Redesigning a minibinder for a DUF3090 family protein

The target is a bacterial DUF3090 family protein, with this sequence: MAFEHHEFELLTVLVAEAIGEPGHRRFRLIAGTEGDLVSLWMEKEQLRALGLAVEQLIEQLGTAGYPVDDLQPDPAPLNGDVPPTAPEYVVSKMAIGYDDERHQLAIFAHDIEQDDDDAPVFAGRATLPAAMALAEEIARVVAAGRPRCPRCGAPIGPEGHVCPHNNGHLPWSPE

Our starting minibinder is: MSEEERKEYMKGKRILEKLIKELEKEGNSADYQYDEETGKFYLFVFKNDNDKKGLFWDIEVYSLEELLKEIEKNQ

Predicted structure:
């Protein structure tokens, strides 16, 4: 089966979102340019993995001596709604890379119907500030379903937390 | 979290932390996460693609359940 391949020299839209209620959320990456957008549906943990990979790749660039010390996030936002005619895919696997000549991060995604050796349905490059902004957005999006402390509103980890409003009480736990 | 859930959490955490140390000794990048909504652990591996030039990672995601099945299969 022949697949369309969506290739973007530079992404001007690169956002992540979750849709639905906690416990039943769907996750997607929306990427492309004005008027030429792709929706990439994936599981929560695939999206989390992408965010972590971006963070670690940028860290590794710094270790390798690339100039990333003053890097600041600069979002590539979606203005308006995704057109209903925009292509949609269900992601099977992803990859990231670094284009040394352009100083840009590349993102690749394969659709679940593709074979392992097919070219990805999506390939797009982002500036490092936009990739950093995406990683920060992913962290927020995937964390939105975490249980929250009824006293302070902060997320509660599986090991509990020390509540800032806990004046001498034991640490609160969701049990 | 119940005492039983807490014990299972710590067991899974120890397994994944050991696996990550082994992966890192072999030169791979890796991380883990516990999903509070589902109570499941996941391992993320960022693997060099030997067929690509420069810095290039395939992103692999495994549940702890998948990893334990692979360990059983190889024993």
């Amino acid at each position: 089966m022949a697949f369309e391949h969506h290739e973007f020299e530079l992404l001007t839209v690169l956002v992540a979102e979750a849709i639905g209620e906690p416990g039943h959320r769907r996750f997607r990456l929306i990427a492309g340019t004005e008027g030429d957008l792709v929706s990439l549906w994936m599981e929560k943990e695939q999206l989390r993995a992408l965010g972590l990979a971006v963070e670690q790749l940028i860290e590794q660039l710094g270790t390798a001596g690339y100039p990333v010390d003053d890097l600041q996030p600069d979002p590539a936002p979606l203005n308006g709604d995704v057109p209903p005619t925009a292509p949609e895919y269900v992601v099977s696997k992803m990859a990231i890379g670094y284009d040394d000549e352009r100083h840009q991060l590349a993102i690749f995604a394969h659709d679940i119907e593709q074979d392992d050796d097919d070219a990805p349905v999506f390939a797009g490059r982002a500036t490092l500030p936009a990739a950093m902004a995406l990683a920060e957005e992913i962290a927020r999006v995937v964390a939105a379903g975490r249980p929250r402390c009824p006293r302070c509103g902060a997320p509660i980890g599986p090991e509990g937390h020390v509540c800032p409003h806990n004046n001498g009480h034991l640490p609160w736990s969701p049990e | 979290m119940s005492e039983e859930e807490r014990k299972e959490y710590m067991k899974g955490k120890r397994i994944l932390e050991k696996l990550i140390k082994e992966l890192e000794k072999e030169g791979n990048s890796a991380d883990y996460q516990y999903d509070e909504e589902t109570g499941k652990f996941y391992l993320f591996v960022f693997k060099n693609d030997n067929d690509k030039k420069g810095l290039f990672w395939d992103i692999e995601v495994y549940s702890l359940e998948e990893l334990l099945k692979e360990i059983e299969k190889n024993q």

Every structure and outcome here is computed, with each edit judged from a predicted interface rather than measured.

Round one changes the binder's glutamate 36 to leucine, phenylalanine 44 to valine and phenylalanine 46 to methionine. Glu36 forms a salt bridge with target Arg146, while the two rings cover a target helix from Glu45 to Gln56. Computed binding goes down sharply, so the starting design remains our template, the best design so far. The bridge disappears, Val44 reaches only target Ala49, and neither replacement for the rings touches target Leu52. Any of these losses could contribute.

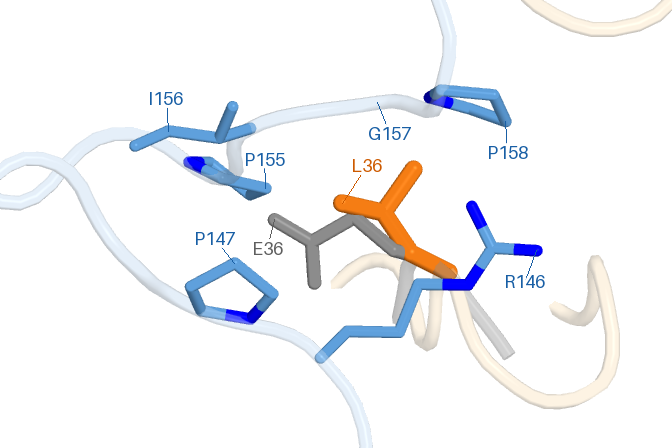
Glutamate 36 to leucine near target Arg146 and Pro158, with the old side chain gray, the new one orange and target residues blue. These views use one predicted model apiece and draw its polar contacts as dashes; a bond that most other predictions lack is treated as absent in the text.

Round two takes lysine 13 to threonine, tyrosine 42 to asparagine and phenylalanine 56 to tryptophan. These residues meet the target at Glu159, Glu45, and Ala95 and Phe108, respectively. The set is predicted to be tolerated, and the template stays. Lys13's salt bridge goes, Asn42 still touches target Glu45, and Trp56 spreads over target Gly97, Tyr98, Ala106 and Phe108. Gains and losses may cancel.

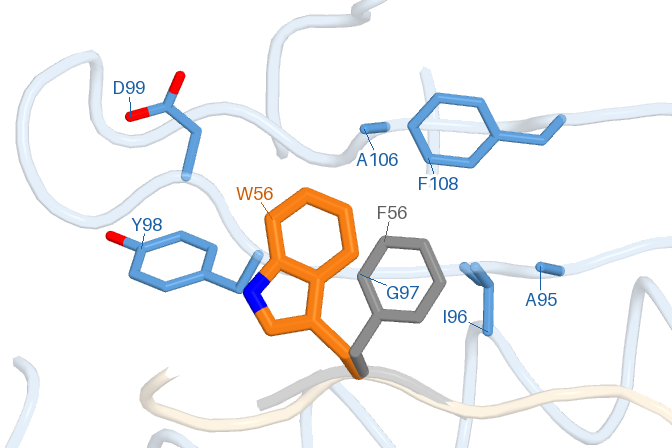
Phenylalanine 56 to tryptophan beside target Ala95, Gly97, Tyr98 and Phe108.

Round three changes only phenylalanine 56 to leucine, replacing the ring that rests on target Ala95 and Phe108. It scores about level with the template, which we keep. Leucine holds on to target Phe108 alone, suggesting that this position accepts hydrophobic side chains of different sizes.

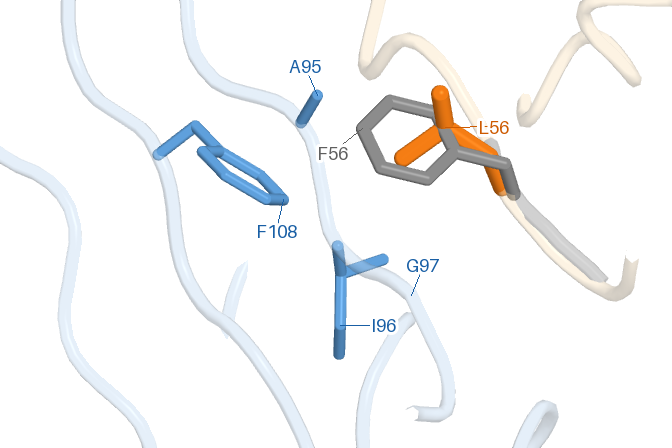
Phenylalanine 56 to leucine near target Ala95 and Phe108.

Round four combines glutamate 36 to tyrosine, glutamate 37 to proline and tyrosine 42 to leucine. Glu36 pairs with target Arg146, and Tyr42 touches target Glu45. Glu37 pairs with target Arg25 and Lys44 and hydrogen bonds to the backbone of target Gly23. The combination is predicted to be very damaging, and no reliable binding arrangement emerges. Stripping two acids from a loop facing positive charges is a plausible cause, though proline could also distort that loop.

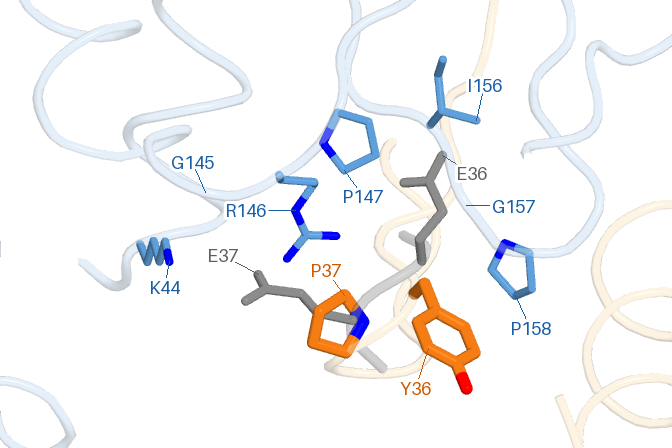
Glutamate 37 to proline and glutamate 36 to tyrosine near target Lys44, Arg146 and Pro158.

Round five takes tryptophan 57 to valine. This strand residue lies against target Ala53, Gln56, Leu57, Gln60 and Ile96. The edit is predicted to diminish binding greatly. The binder shifts, and valine keeps only target Leu57 and Ile96, including the backbone hydrogen bond to the latter. It is probably too small to reach across the target helix as tryptophan does.

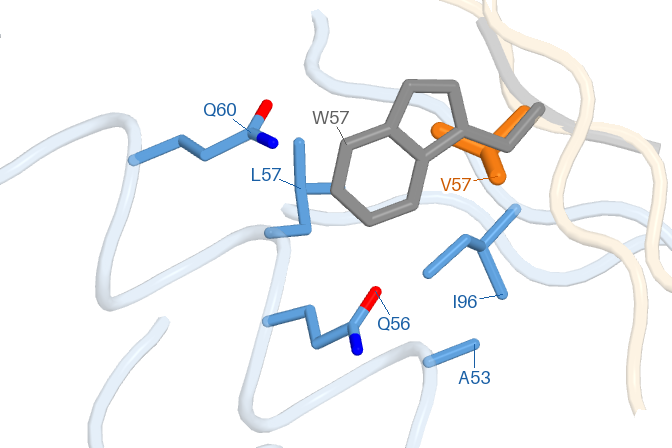
Tryptophan 57 to valine among target Ala53, Gln56, Leu57, Gln60 and Ile96.

Round six changes isoleucine 59 to phenylalanine. Ile59 nestles among target Ala49, Leu50, Ala53, Met94 and Ala95, and its backbone hydrogen bonds to that of Met94. The variant scores far below the template. The binder moves, the hydrogen bond is lost, and the ring only grazes target Ala95 and Ile96. The pocket seems too tight for it.

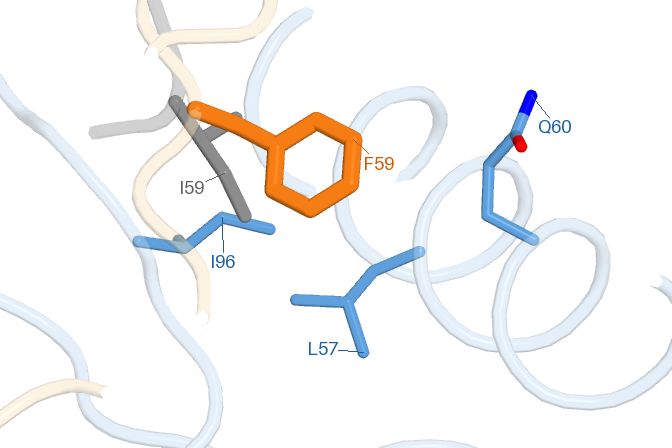
Isoleucine 59 to phenylalanine, with the old binder laid onto the new pose, near target Leu57, Gln60 and Ile96.

Round seven takes threonine 38 to aspartate, at a loop position with no lasting target contact. This is predicted to boost binding, and the variant becomes the template. Asp38 makes no lasting contact either, although the binder's Asp35 gains a salt bridge to target Arg48. Extra negative charge may suit the basic surface nearby, but the contacts do not settle the reason.

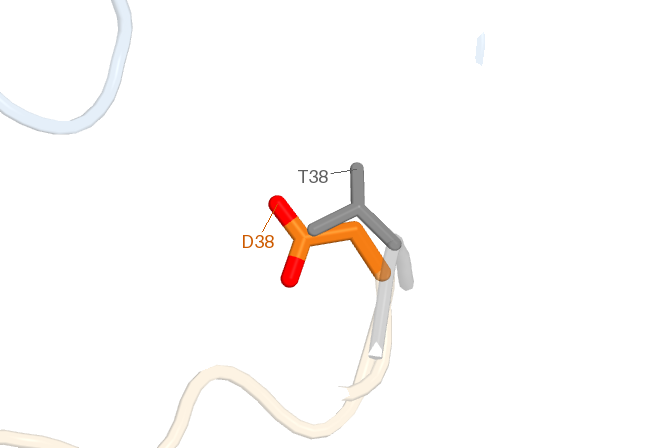
Threonine 38 to aspartate, with no target residue close enough to draw.

Round eight tries glutamate 37 to alanine, leucine 55 to lysine and phenylalanine 56 to tyrosine. Glu37 bridges target Arg25 and Lys44, Leu55 touches target Gln60 and Leu61, and Phe56 meets target Ala95 and Phe108. Computed binding goes down steeply, with no dependable placement of the binder. Lost salt bridges or new polar groups on hydrophobic surface could be responsible.

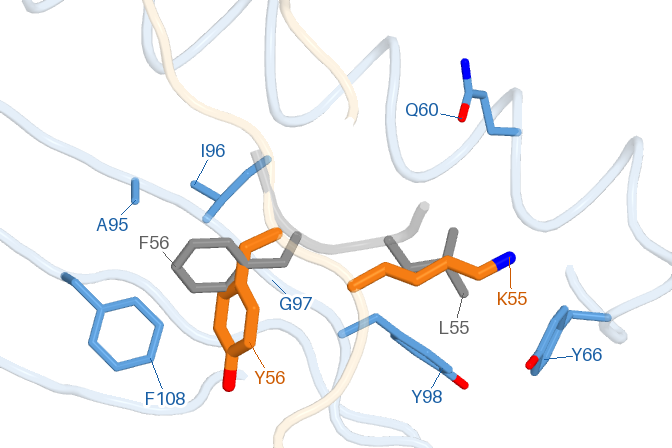
Leucine 55 to lysine and phenylalanine 56 to tyrosine near target Gln60, Tyr98 and Phe108.

Round nine changes phenylalanine 44 to tyrosine, where the ring lies on target Glu45, Arg48, Ala49 and Leu52. The edit is predicted to be damaging. Tyrosine keeps all those neighbours and adds a hydrogen bond to target Arg48, so the contacts do not explain the drop. Perhaps partly burying the hydroxyl costs more than the bond repays.

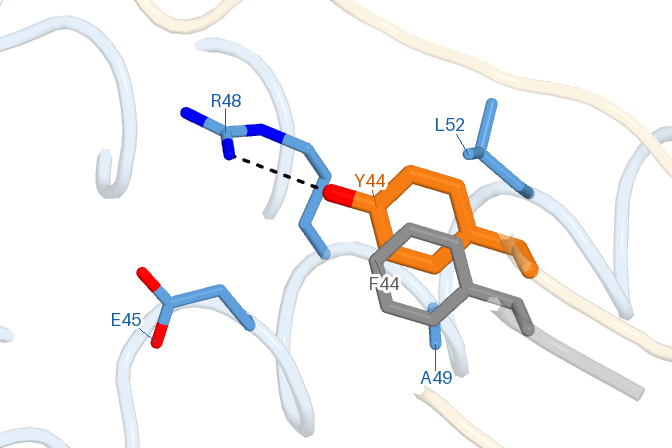
Phenylalanine 44 to tyrosine beside target Glu45, Arg48, Ala49 and Leu52.

Round ten brings arginine 6 to glycine, leucine 55 to methionine and isoleucine 59 to phenylalanine. Arg6 brushes target Pro158 and Glu159, Leu55 touches target Gln60 and Leu61, and Ile59 fills its pocket by target Met94. The result scores far below the template and has no trustworthy docked position. Phe59 is the likeliest cause, given its effect alone in round six.

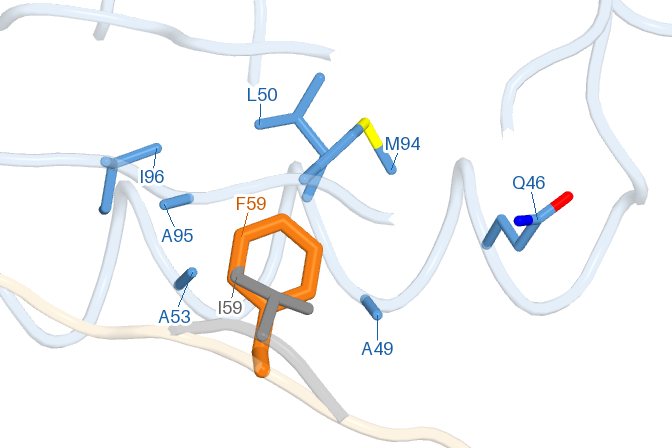
Isoleucine 59 to phenylalanine among target Ala49, Leu50, Ala53 and Met94.

Round eleven takes phenylalanine 46 to tyrosine, altering a ring that covers target Leu52, Ala53 and Gln56. Computed binding goes down a long way. Of the three, tyrosine retains only Ala53. Its hydroxyl may force the ring out of a close fit against the helix.

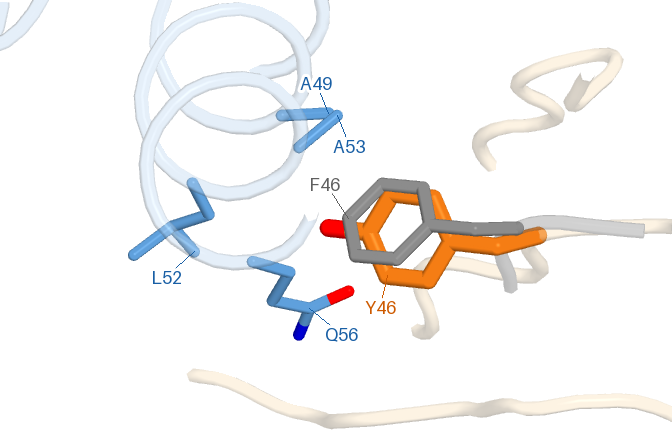
Phenylalanine 46 to tyrosine near target Leu52, Ala53 and Gln56.

Round twelve changes aspartate 31 to glutamine, glutamine 33 to glutamate and leucine 55 to isoleucine. Asp31 skims target Leu52 and Gln56, Gln33 rests on target Arg48, and Leu55 meets target Gln60 and Leu61. Together they are predicted to be advantageous, and all three enter the template. Gln31 settles against target Leu52, and Glu33 takes over from Asp35 in pairing with target Arg48. Ile55 trades target Leu61 for Leu57 and keeps the backbone hydrogen bond to target Tyr98. Better packing and charge matching may both help, but we cannot apportion the credit.

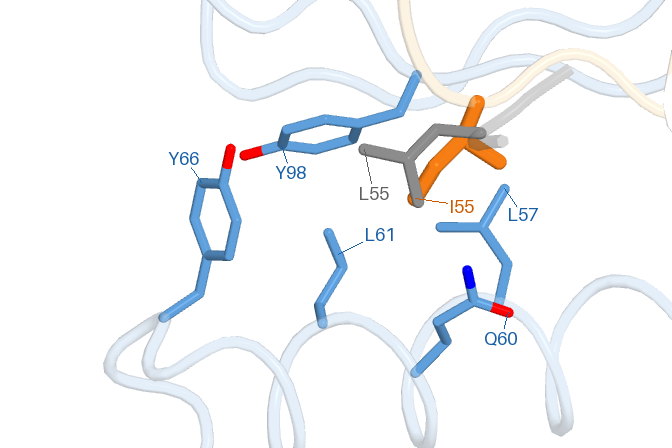
Leucine 55 to isoleucine near target Leu57, Gln60, Leu61 and Tyr98.

Round thirteen combines tyrosine 34 to methionine, glutamate 36 to tryptophan and aspartate 58 to valine. Tyr34 and Glu36 lean on target Pro158, Glu36 also pairs with target Arg146, and Asp58 just reaches target Met94 and Ala95. These edits are predicted to diminish binding severely. The binder shifts, Met34 and Trp36 find no stable partners, and Val58 makes only glancing contact. Losing the hold on that target loop probably matters.

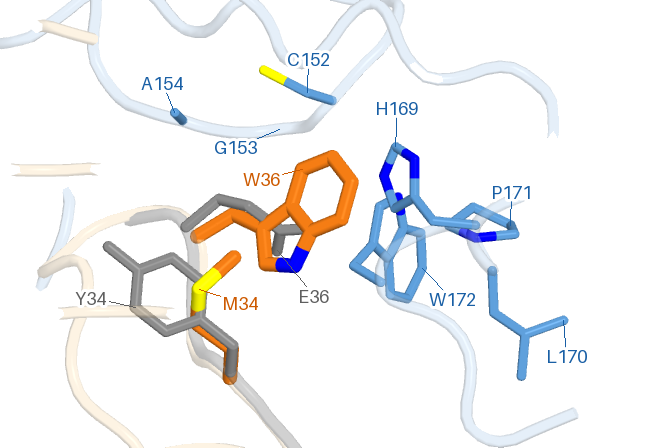
Glutamate 36 to tryptophan and tyrosine 34 to methionine, with the old binder laid onto the new pose, near target Cys152, His169 and Trp172.

Round fourteen takes asparagine 48 to arginine, at a strand position without persistent target contact. Computed binding is essentially unchanged, and the template stands. Arginine finds no partner either, which probably explains the indifference.

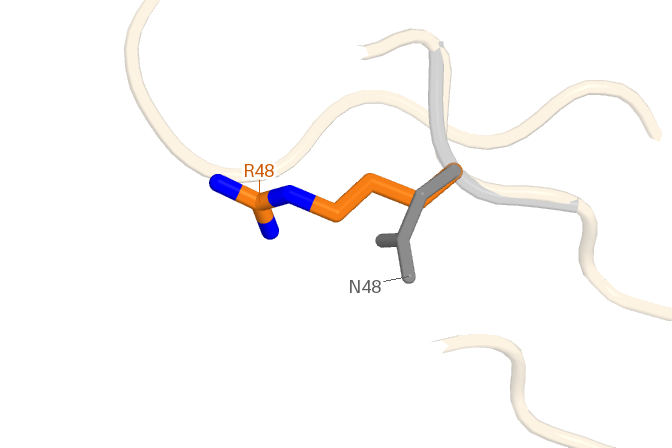
Asparagine 48 to arginine, with no target residue near enough to show.

Round fifteen tries arginine 6 to phenylalanine, aspartate 35 to glycine and aspartate 58 to threonine. Arg6 now has no regular contact, Asp35 pairs with target Lys44, and Asp58 grazes target Met94 and Ala95. The variant scores below the template. Positions 6 and 58 interact much as before, but the Lys44 bridge from position 35 goes, as do Glu36's bridge to target Arg146 and Glu37's bond to target Gly23. Glycine may loosen the acidic loop.

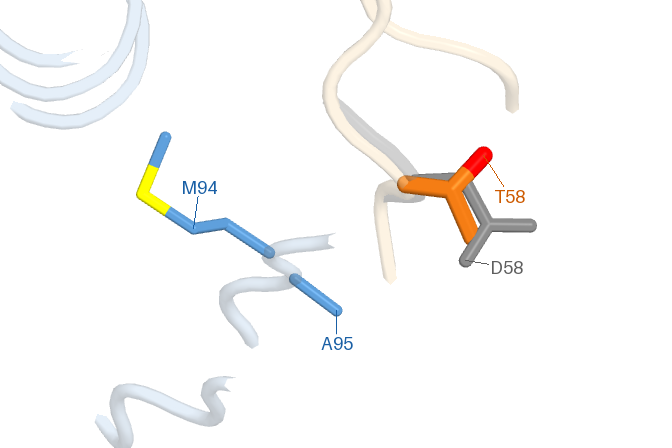
Aspartate 58 to threonine beside target Met94 and Ala95.

Round sixteen changes tyrosine 34 to tryptophan, aspartate 49 to leucine and isoleucine 71 to leucine. Only Tyr34 touches the target, at Pro158. The set is predicted to be tolerated, with no gain to carry forward. Trp34 leaves target Pro158 while the binder's Asp38 picks up a salt bridge to target Lys44, so the proline contact appears dispensable or compensated.

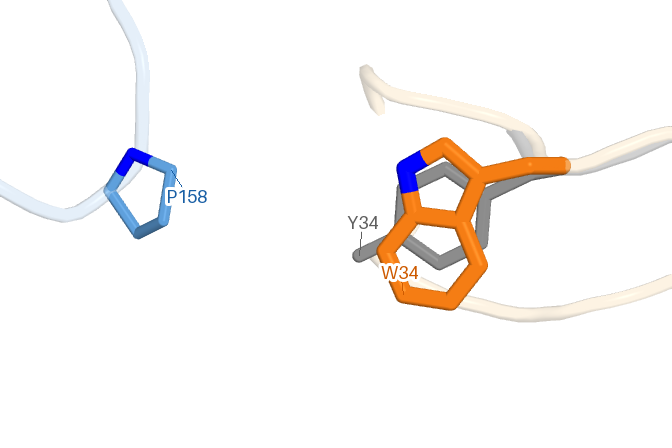
Tyrosine 34 to tryptophan near target Pro158.

The best design is therefore the round twelve template, which scores above the start and carries Gln31, Glu33, Asp38 and Ile55: MSEEERKEYMKGKRILEKLIKELEKEGNSAQYEYDEEDGKFYLFVFKNDNDKKGIFWDIEVYSLEELLKEIEKNQ

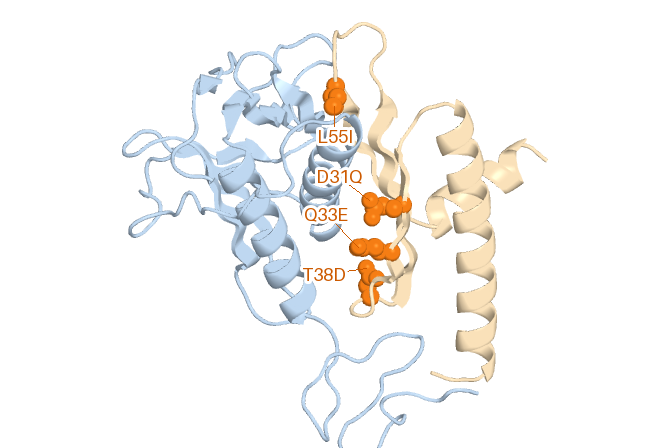
The final complex, with the target pale blue, the binder pale orange and side chains that differ from the start as orange spheres.

So what does this target want? The predictions favor a binder strand that pairs with the backbone of target Met94, Ile96 and Tyr98, carrying a large tryptophan at 57 and a compact isoleucine at 59. They favor phenylalanines at binder positions 44 and 46 against the target helix. Binder position 56 accepts several hydrophobic side chains, and the best design has isoleucine at 55 and glutamine at 31.

They also favor acids at binder positions 33 and 35 to 38, near target Arg25, Lys44, Arg48 and Arg146, although most of that evidence comes from combined edits. They argue against removing those acids, shrinking 57, putting a bulky ring at 59, or adding a hydroxyl to the ring at 44 or 46.